Q: What chemical problem does this site on a C40 family peptidase from Flavobacteriaceae pose?

A: It is largely loops and polar groups. A binder must displace water from exposed backbone, serine hydroxyls and charged side chains, then replace the lost hydrogen bonds. All structures and binding effects here are computed, not measured.

Q: Here are the sequences.

Target: MELLAIANSYKDVPYKAGGTTRRGMDCSGLVYISFKKVGVQLPRSSSAMSVKGEKISLKKVQSGDLLFFDISRLEGGINHVGLVTSIDKGDIRFIHSTTSQGVIVSSMDETYWKEEFVIAKRIF

Starting minibinder: DEYEEFFKRMSPKLKKLLEEAFKKYKAGERSKELMRKYFEKIGKQAEKDLGLEGLAEYLMENFDDIFNNMKESPPPTEEDIRDFFASLMMDFLQ

Predicted structure:
């Protein structure tokens, strides 16, 4: 899947507020530019992205789906997004840009991400 | 790097607008109305400095989304505000 290859190519890119390049990316910036490179225009913010696409239950999540989170240290509702890259025996793994580590792959088996999760969406 | 051409062509007035916006932002003056006013001024000045006709209109048409992005990813430094704006100009050009 070309989307996943593009997104995975950004591993280790540092975090940068508003960023969409290898100079640095924020969470929605990673998703925004990855989708744009395969011809899909998304809104720039995580909150605006979260109203797009079809709602998908975690049991039905597939590679290419988006996971949206409400990180409690930030105000408002949905404020973080990741892109599902693989599912291995129910372990949902997603790529996202984090303030502490830049672009990394994390697991929904981690309590922190499971607890902050709000909704999953499928764009195409 | 891809941002340096924008930074080199910025007038003193544009640099001052970015500095003023960051000072307000850092001081906690982050209302949507205030930030919208600064982005409009910054966009109009950048059109003059960089020849980017339509940039101010683009920023205003997309401001709600831009503002939400800033809330989700707060820029911690003046350099980050400049980079944030540079990313918007790159998006406009694409």
């Amino acid at each position: 899947m070309e989307l996943l290859a593009i997104a995975n190519s950004y591993k280790d890119v540092p975090y940068k507020a508003g960023g969409t390049t290898r100079r640095g990316m924020d969470c929605s910036g990673l998703v925004y530019i990855s989708f744009k490179k395969v011809g899909v225009q998304l809104p720039r913010s995580s909150s605006a992205m979260s109203v797009k696409g079809e709602k998908i239950s975690l049991k039905k999540v597939q590679s290419g789906d988006l996971l949206f989170f409400d990180i409690s240290r930030l105000e408002g509702g949905i404020n973080h997004v990741g892109l599902v890259t693989s599912i291995d025996k129910g372990d949902i793994r997603f790529i996202h840009s984090t303030t502490s580590q830049g672009v990394i792959v994390s697991s929904m088996d981690e309590t922190y991400w499971k607890e902050e999760f709000v909704i999953a969406k499928r764009i195409f | 790097d891809e941002y340096e051409e924008f930074f080199k062509r910025m007038s003193p007035k544009l640099k001052k607008l970015l500095e003023e916006a960051f000072k307000k932002y850092k001081a906690g003056e982050r209302s949507k109305e205030l930030m919208r006013k600064y982005f409009e001024k910054i966009g109009k000045q950048a059109e003059k400095d960089l020849g980017l006709e339509g940039l101010a209109e683009y920023l205003m048409e997309n401001f709600d989304d831009i503002f939400n992005n800033m809330k989700e990813s707060p820029p911690p430094t003046e350099e980050d505000i400049r980079d944030f704006f540079a990313s918007l100009m790159m998006d406009f050009l694409q």

How is each design judged?

A: Against the incumbent, the best design so far. Changed residues are always the binder's, and the residues they touch are the target's.

Q: Take tryptophan in place of both Asp1, which forms a salt bridge with Arg23, and Phe84, which rests on Ala17 and Gly18. Is the predicted effect on affinity positive, negative or null?

A: Negative. Trp1 holds no contact and Trp84 keeps only Gly18. Those losses may outweigh a new salt bridge from binder Arg30 to target Glu75.

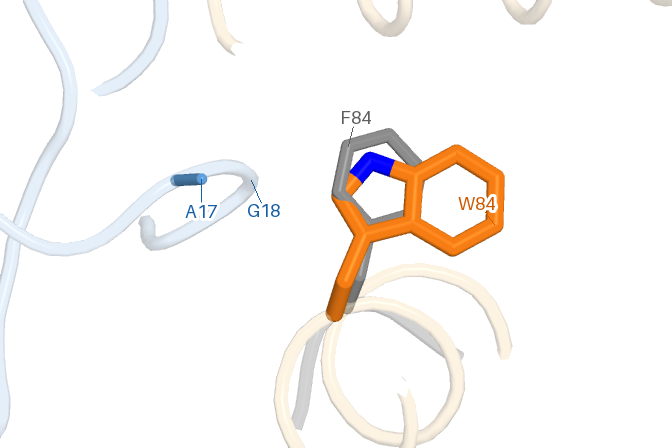
Tryptophan in place of Phe84 near target Ala17 and Gly18, with the old side chain gray, the new one orange and target residues blue. These views use one predicted model apiece and draw its polar contacts as dashes; the discussion ignores those that don't recur across predictions.

Q: Asn69 hydrogen-bonds to Asp26 and touches Arg44 and Ser45. Glu72 hydrogen-bonds to Ser46 and Ser47, backbone included, and touches Ser45 and Asn79. Does glutamine in place of Asn69, with asparagine in place of Glu72, make the modelled binder stickier?

A: No, far less sticky, with no reliable placement on the target. Altered reach may break both sets of hydrogen bonds.

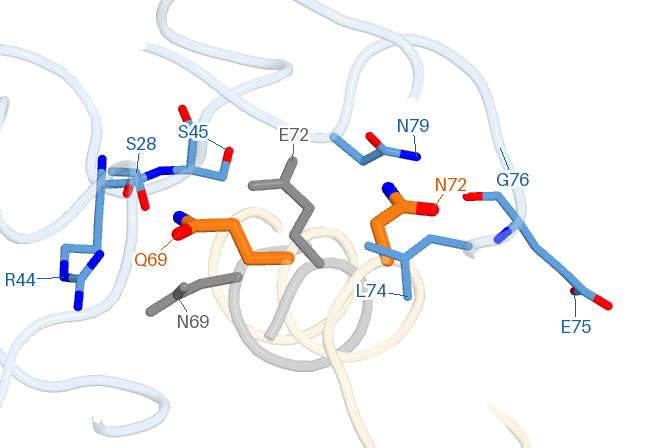
Gln69 and Asn72 overlaid on the incumbent's pose, near target Arg44, Ser45 and Asn79.

Q: Binder Tyr3 leans on Arg23, and binder Ser73 hydrogen-bonds to Tyr15 and Asp26. If I put leucine in place of Tyr3, tyrosine in place of Glu72, histidine in place of Ser73 and methionine in place of Phe84, does predicted binding go down?

A: Yes, steeply, and the pose is uncertain. Rings may crowd the polar contacts at 72 and 73, but no change is isolated.

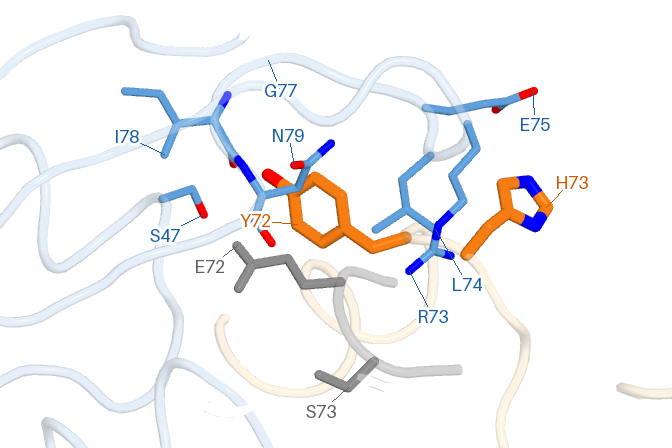
Tyr72 and His73 overlaid on the incumbent's pose, near target Ser47, Ile78 and Asn79.

Q: What is the computed effect of serine in place of Asn68, which grazes Ser45 and Ser47, with aspartate in place of Glu72?

A: Strongly negative, leaving no dependable pose. Aspartate keeps the charge but is one carbon shorter, so it may not reach the target's serines. Ser68 could also contribute.

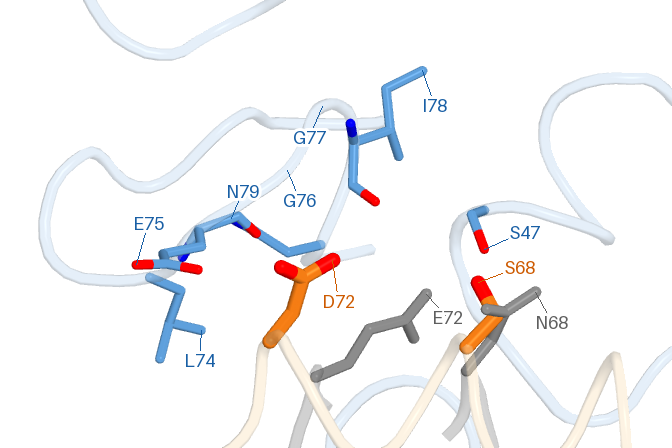
Ser68 and Asp72 overlaid on the incumbent's pose, near target Ser47 and Asn79.

Q: Is leucine in place of Ile66, which has no lasting target contact, expected to make the binder stickier?

A: No, much less sticky, and the binder finds no clear position. The contacts do not explain this.

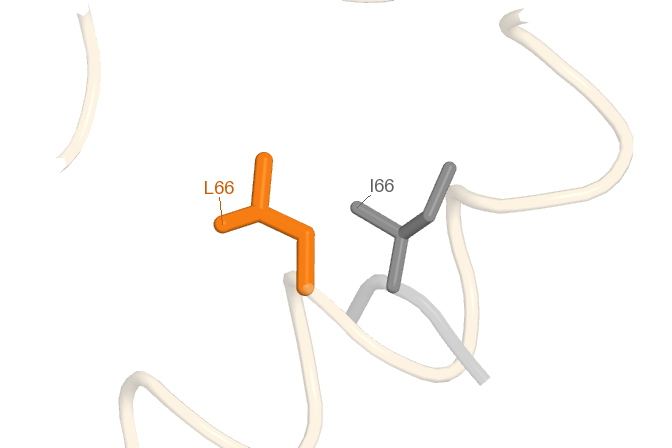
Leu66 overlaid on the incumbent's pose, with no target residue close enough to draw.

Q: If I introduce leucine in place of Tyr3, asparagine in place of both Glu72 and Ser73, and alanine in place of Pro75, which touches Ala17, does modelled binding go down?

A: Yes, sharply, with no trustworthy pose. Disturbed hydrogen bonds or a floppier binder loop could be responsible.

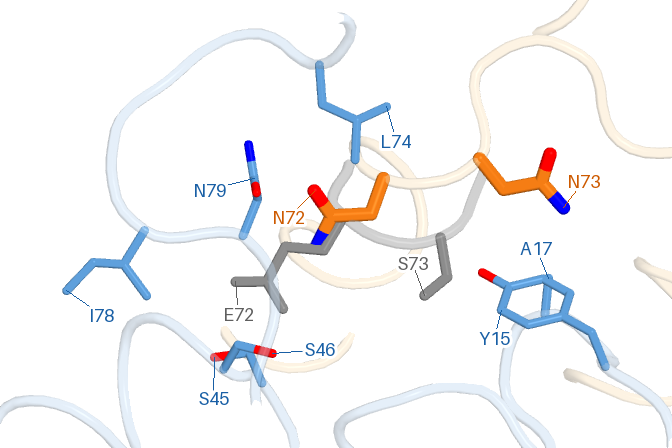
Asn72 and Asn73 overlaid on the incumbent's pose, near target Tyr15, Ala17 and Ser46.

Q: Consider alanine in place of Leu50, which has no regular target contact, and tyrosine in place of Phe84, over Ala17 and Gly18. Is the predicted effect positive, negative or null?

A: Very negative, and the complex is poorly defined. Tyrosine's hydroxyl may fit badly, or the smaller alanine may loosen the binder's fold.

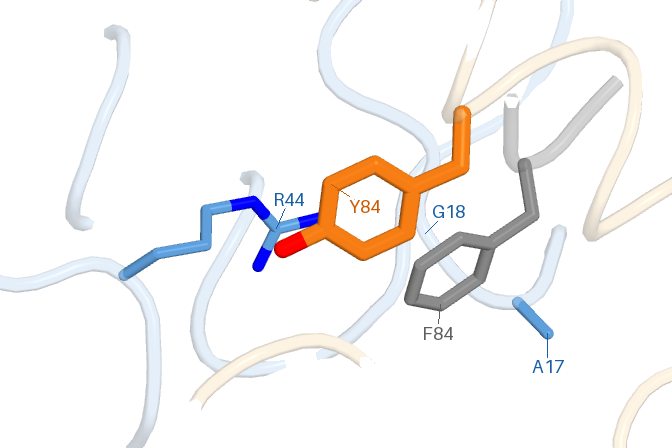
Tyr84 overlaid on the incumbent's pose, near target Ala17, Gly18 and Arg44.

Q: Binder Asp65 lies against Pro43 and Arg44, hydrogen-bonding to the backbone of Arg44 and Ser45 and to the Ser45 side chain. Does histidine in place of Asp65, with lysine in place of Ser73, make the modelled binder stickier?

A: No, far less sticky, without a credible pose. Both changes put larger groups where short side chains make hydrogen bonds, which may spoil the fit.

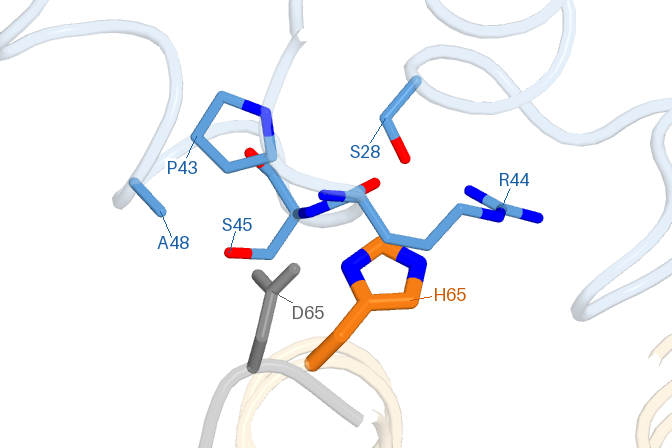
His65 overlaid on the incumbent's pose, near target Pro43, Arg44 and Ser45.

Q: If I introduce phenylalanine in place of Ile81, which has no steady hold on the target, does predicted binding go down?

A: No, it goes up, and this design becomes the incumbent. Phe81 makes no steady contact either, so any benefit is presumably indirect, perhaps through packing inside the binder.

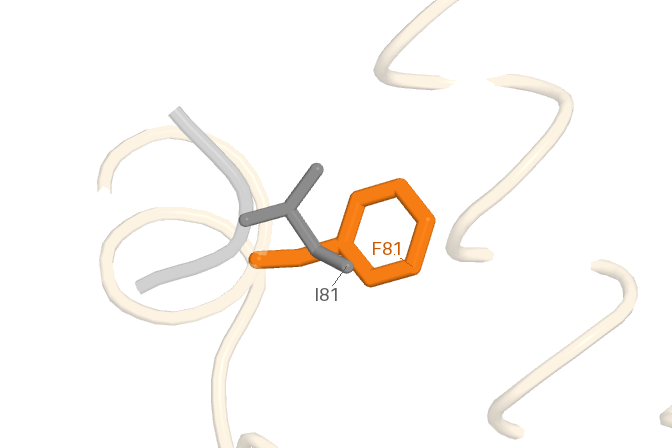
Phenylalanine in place of Ile81, with no target residue close enough to draw.

Q: What is the computed effect of histidine alone in place of Glu72, the partner of Ser46 and Ser47?

A: Strongly negative, with no settled pose. A mostly neutral ring probably cannot reproduce the hydrogen bonds that the carboxylate accepts.

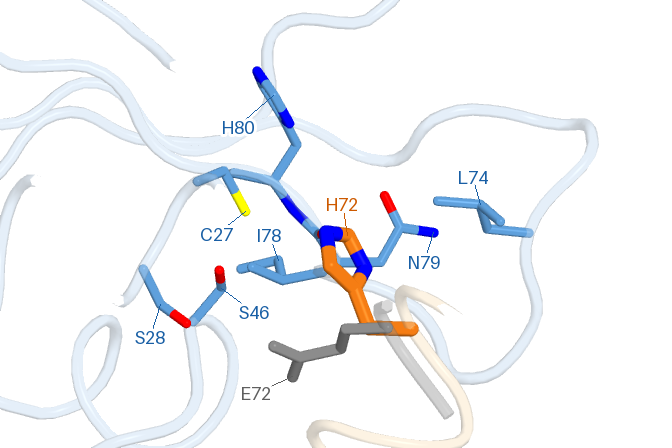
His72 overlaid on the incumbent's pose, near target Ser46, Ile78 and Asn79.

Q: Binder Asp91 touches and hydrogen-bonds to Tyr32 and pairs with Lys36. Is asparagine in place of Asp91, with glutamate in place of Phe84, expected to make the binder stickier?

A: No, much less sticky, and its placement is unreliable. A charge against Ala17 and Gly18 is plausibly costly, though Asn91 also gives up a salt bridge.

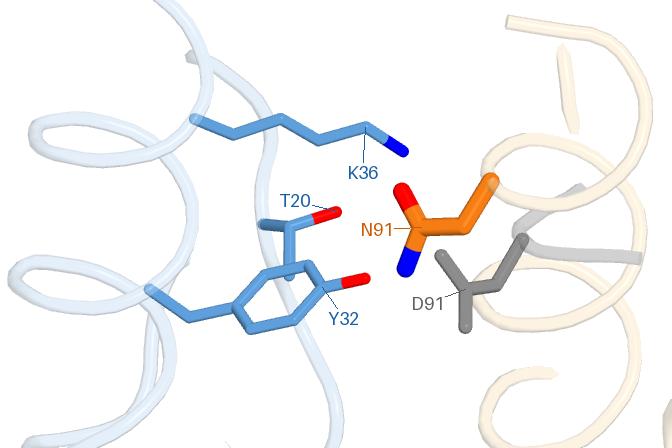
Asparagine in place of Asp91, near target Thr20, Tyr32 and Lys36.

Q: If I introduce methionine in place of Asn69, which hydrogen-bonds to Asp26 and touches Arg44, does modelled binding go down?

A: Yes, a long way. Met69 touches Arg44 and Ser45 but cannot donate the hydrogen bond. The pose shifts, binder Ser73 loses its own bond to Asp26, and binder Tyr3 and Asp83 leave Arg23. The asparagine likely helps align the interface.

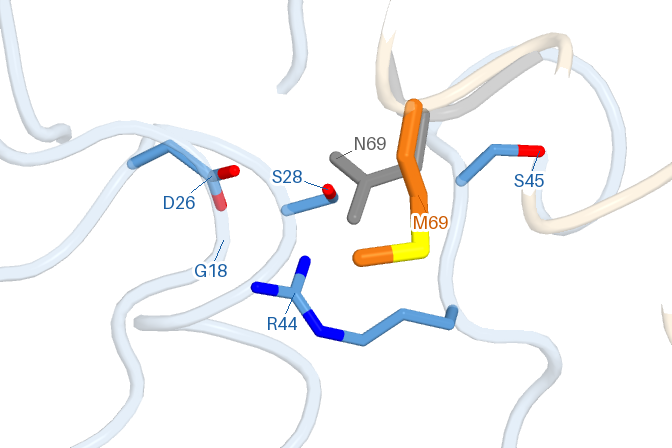
Methionine in place of Asn69, near target Asp26, Arg44 and Ser45.

Q: Take glutamine in place of Asn68, which skims Ser45 and Ser47, and methionine in place of Asp91, the partner of Tyr32 and Lys36. Is the predicted effect positive, negative or null?

A: Positive, and both changes join the incumbent. Gln68 settles against both serines, and Met91 lies on Tyr32 and Arg44. The longer side chains may add enough packing to offset the lost polar bonds, including binder Glu72's to the Ser47 side chain and binder Asp83's to Arg23. Neither earns the credit alone.

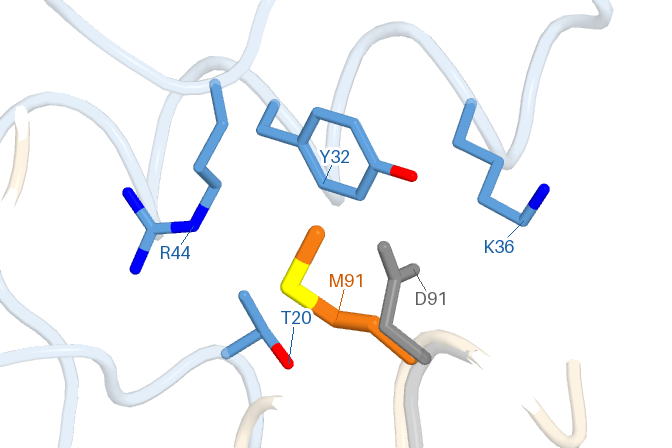
Methionine in place of Asp91, near target Tyr32, Lys36 and Arg44.

Q: Binder Glu2 hydrogen-bonds to Thr21, which binder Met90 brushes. Do tryptophan in place of Glu2, asparagine in place of Asp65, lysine in place of Pro75 and alanine in place of Met90 make the modelled binder stickier?

A: No, far less sticky, with no convincing pose. Neutral Asn65 may grip the target's backbone more weakly, but it is only one suspect.

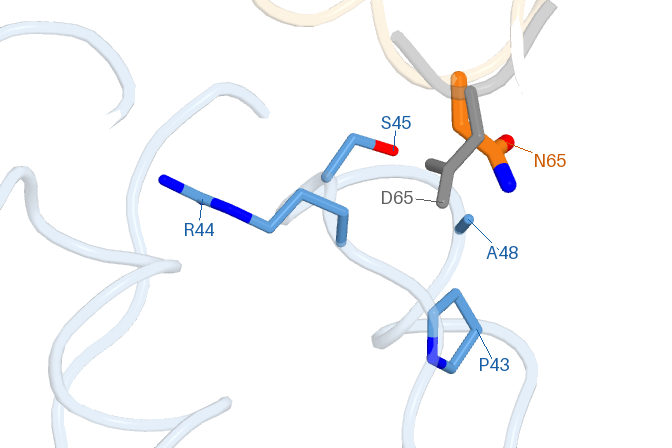
Asn65 overlaid on the incumbent's pose, near target Pro43, Arg44 and Ser45.

Q: Suppose I put leucine in place of Ile66, methionine in place of Arg82, isoleucine in place of Met90 and tyrosine in place of Phe92. Of the old residues, only Met90 even grazes the target. Does predicted binding go down?

A: No, it goes up, and all four are kept. Leu66 now meets Arg44, Ile90 still grazes Thr21, and the other two make no steady contact. Binder Gln94 gains a hydrogen bond to Thr20, while binder Asp80 loses its salt bridge to Lys16 and binder Ser87 its bond to Gly18. Leu66 fares badly alone in the starting design, so its effect seems to depend on the other changes present.

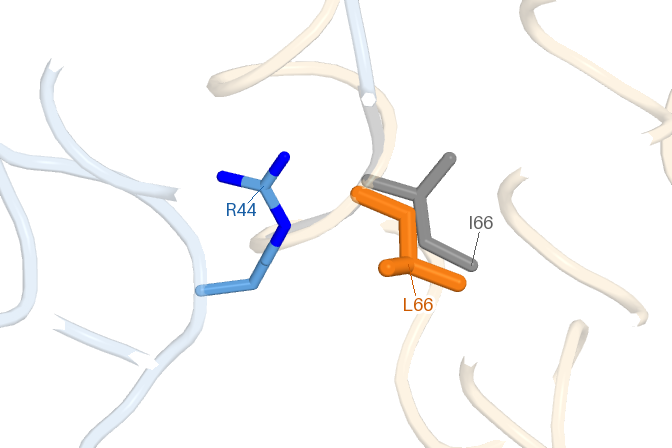
Leucine in place of Ile66, beside target Arg44.

Q: What is the computed effect of serine in place of Asp1, phenylalanine in place of Tyr3, glutamate in place of Asp65 and isoleucine in place of Leu66? The old residues variously engage Lys16, Arg23 and Pro43 through Ser45.

A: Strongly negative. Ser1 loses the Arg23 salt bridge, Phe3 loses Lys16, and Ile66 loses Arg44. Glu65 keeps the hydrogen bonds but no longer nestles against Pro43 and Arg44. These losses probably add up.

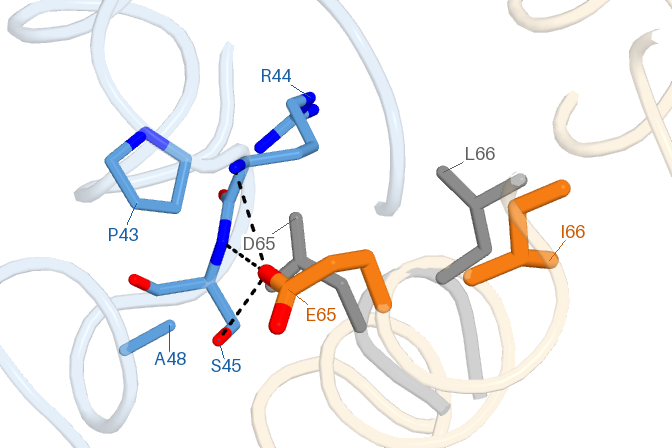
Glutamate in place of Asp65 and isoleucine in place of Leu66, near target Pro43, Arg44 and Ser45.

Q: Is glycine in place of Asp65, which hydrogen-bonds to Arg44 and Ser45, expected to make the binder stickier?

A: No, less sticky. Gly65 only brushes those residues, and the missing carboxylate is a likely cause. Binder Gln68 and Glu72 gain hydrogen bonds to Ser47, which may soften the loss.

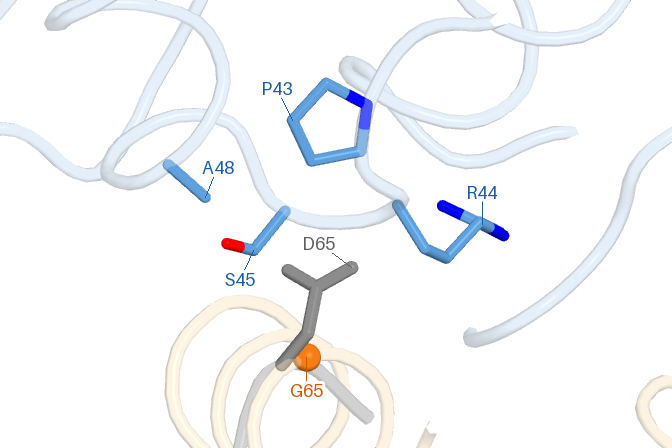
Glycine in place of Asp65, near target Pro43, Arg44 and Ser45.

Q: If I introduce isoleucine in place of Glu72, which bonds to Ser46 and the Ser47 backbone, does modelled binding go down?

A: Yes, drastically, and no clear pose emerges. A hydrocarbon side chain presumably leaves those polar groups without a partner.

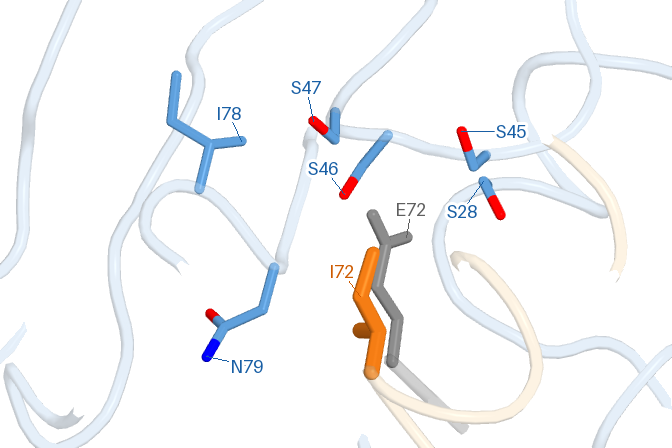
Ile72 overlaid on the incumbent's pose, near target Ser46, Ser47 and Asn79.

Q: Which design is best overall?

A: The one carrying Leu66, Gln68, Phe81, Met82, Ile90, Met91 and Tyr92. It is predicted to bind far better than the start, with a well-defined interface.

Final sequence: DEYEEFFKRMSPKLKKLLEEAFKKYKAGERSKELMRKYFEKIGKQAEKDLGLEGLAEYLMENFDDLFQNMKESPPPTEEDFMDFFASLMIMYLQ

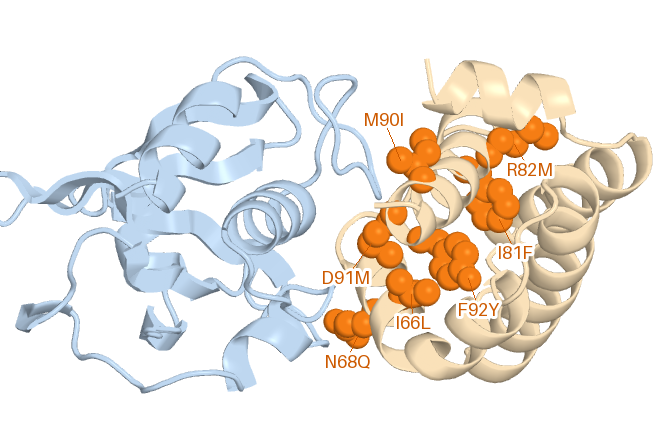
The final complex, with the target pale blue, the binder pale orange and side chains that differ from the start as orange spheres.

Q: What does this target want from a binder?

A: The predictions favor precisely sized polar side chains at the center: binder Glu72 for target Ser46 and Ser47, binder Asp65 for the backbone of target Arg44 and Ser45, and binder Asn69 for target Asp26. Single changes support each.

Evidence from grouped changes is weaker. It favors keeping a small Ser73 for target Tyr15 and Asp26, Phe84 over target Ala17 and Gly18, and Asp1 and Tyr3 at target Arg23. Added packing from binder Leu66, Gln68 and Met91 accompanies the gains, and Phe81 seems to help from outside the interface.

The predictions argue against swapping the central hydrogen-bonding groups for rings or greasy side chains, and against assuming that a similar residue will fit.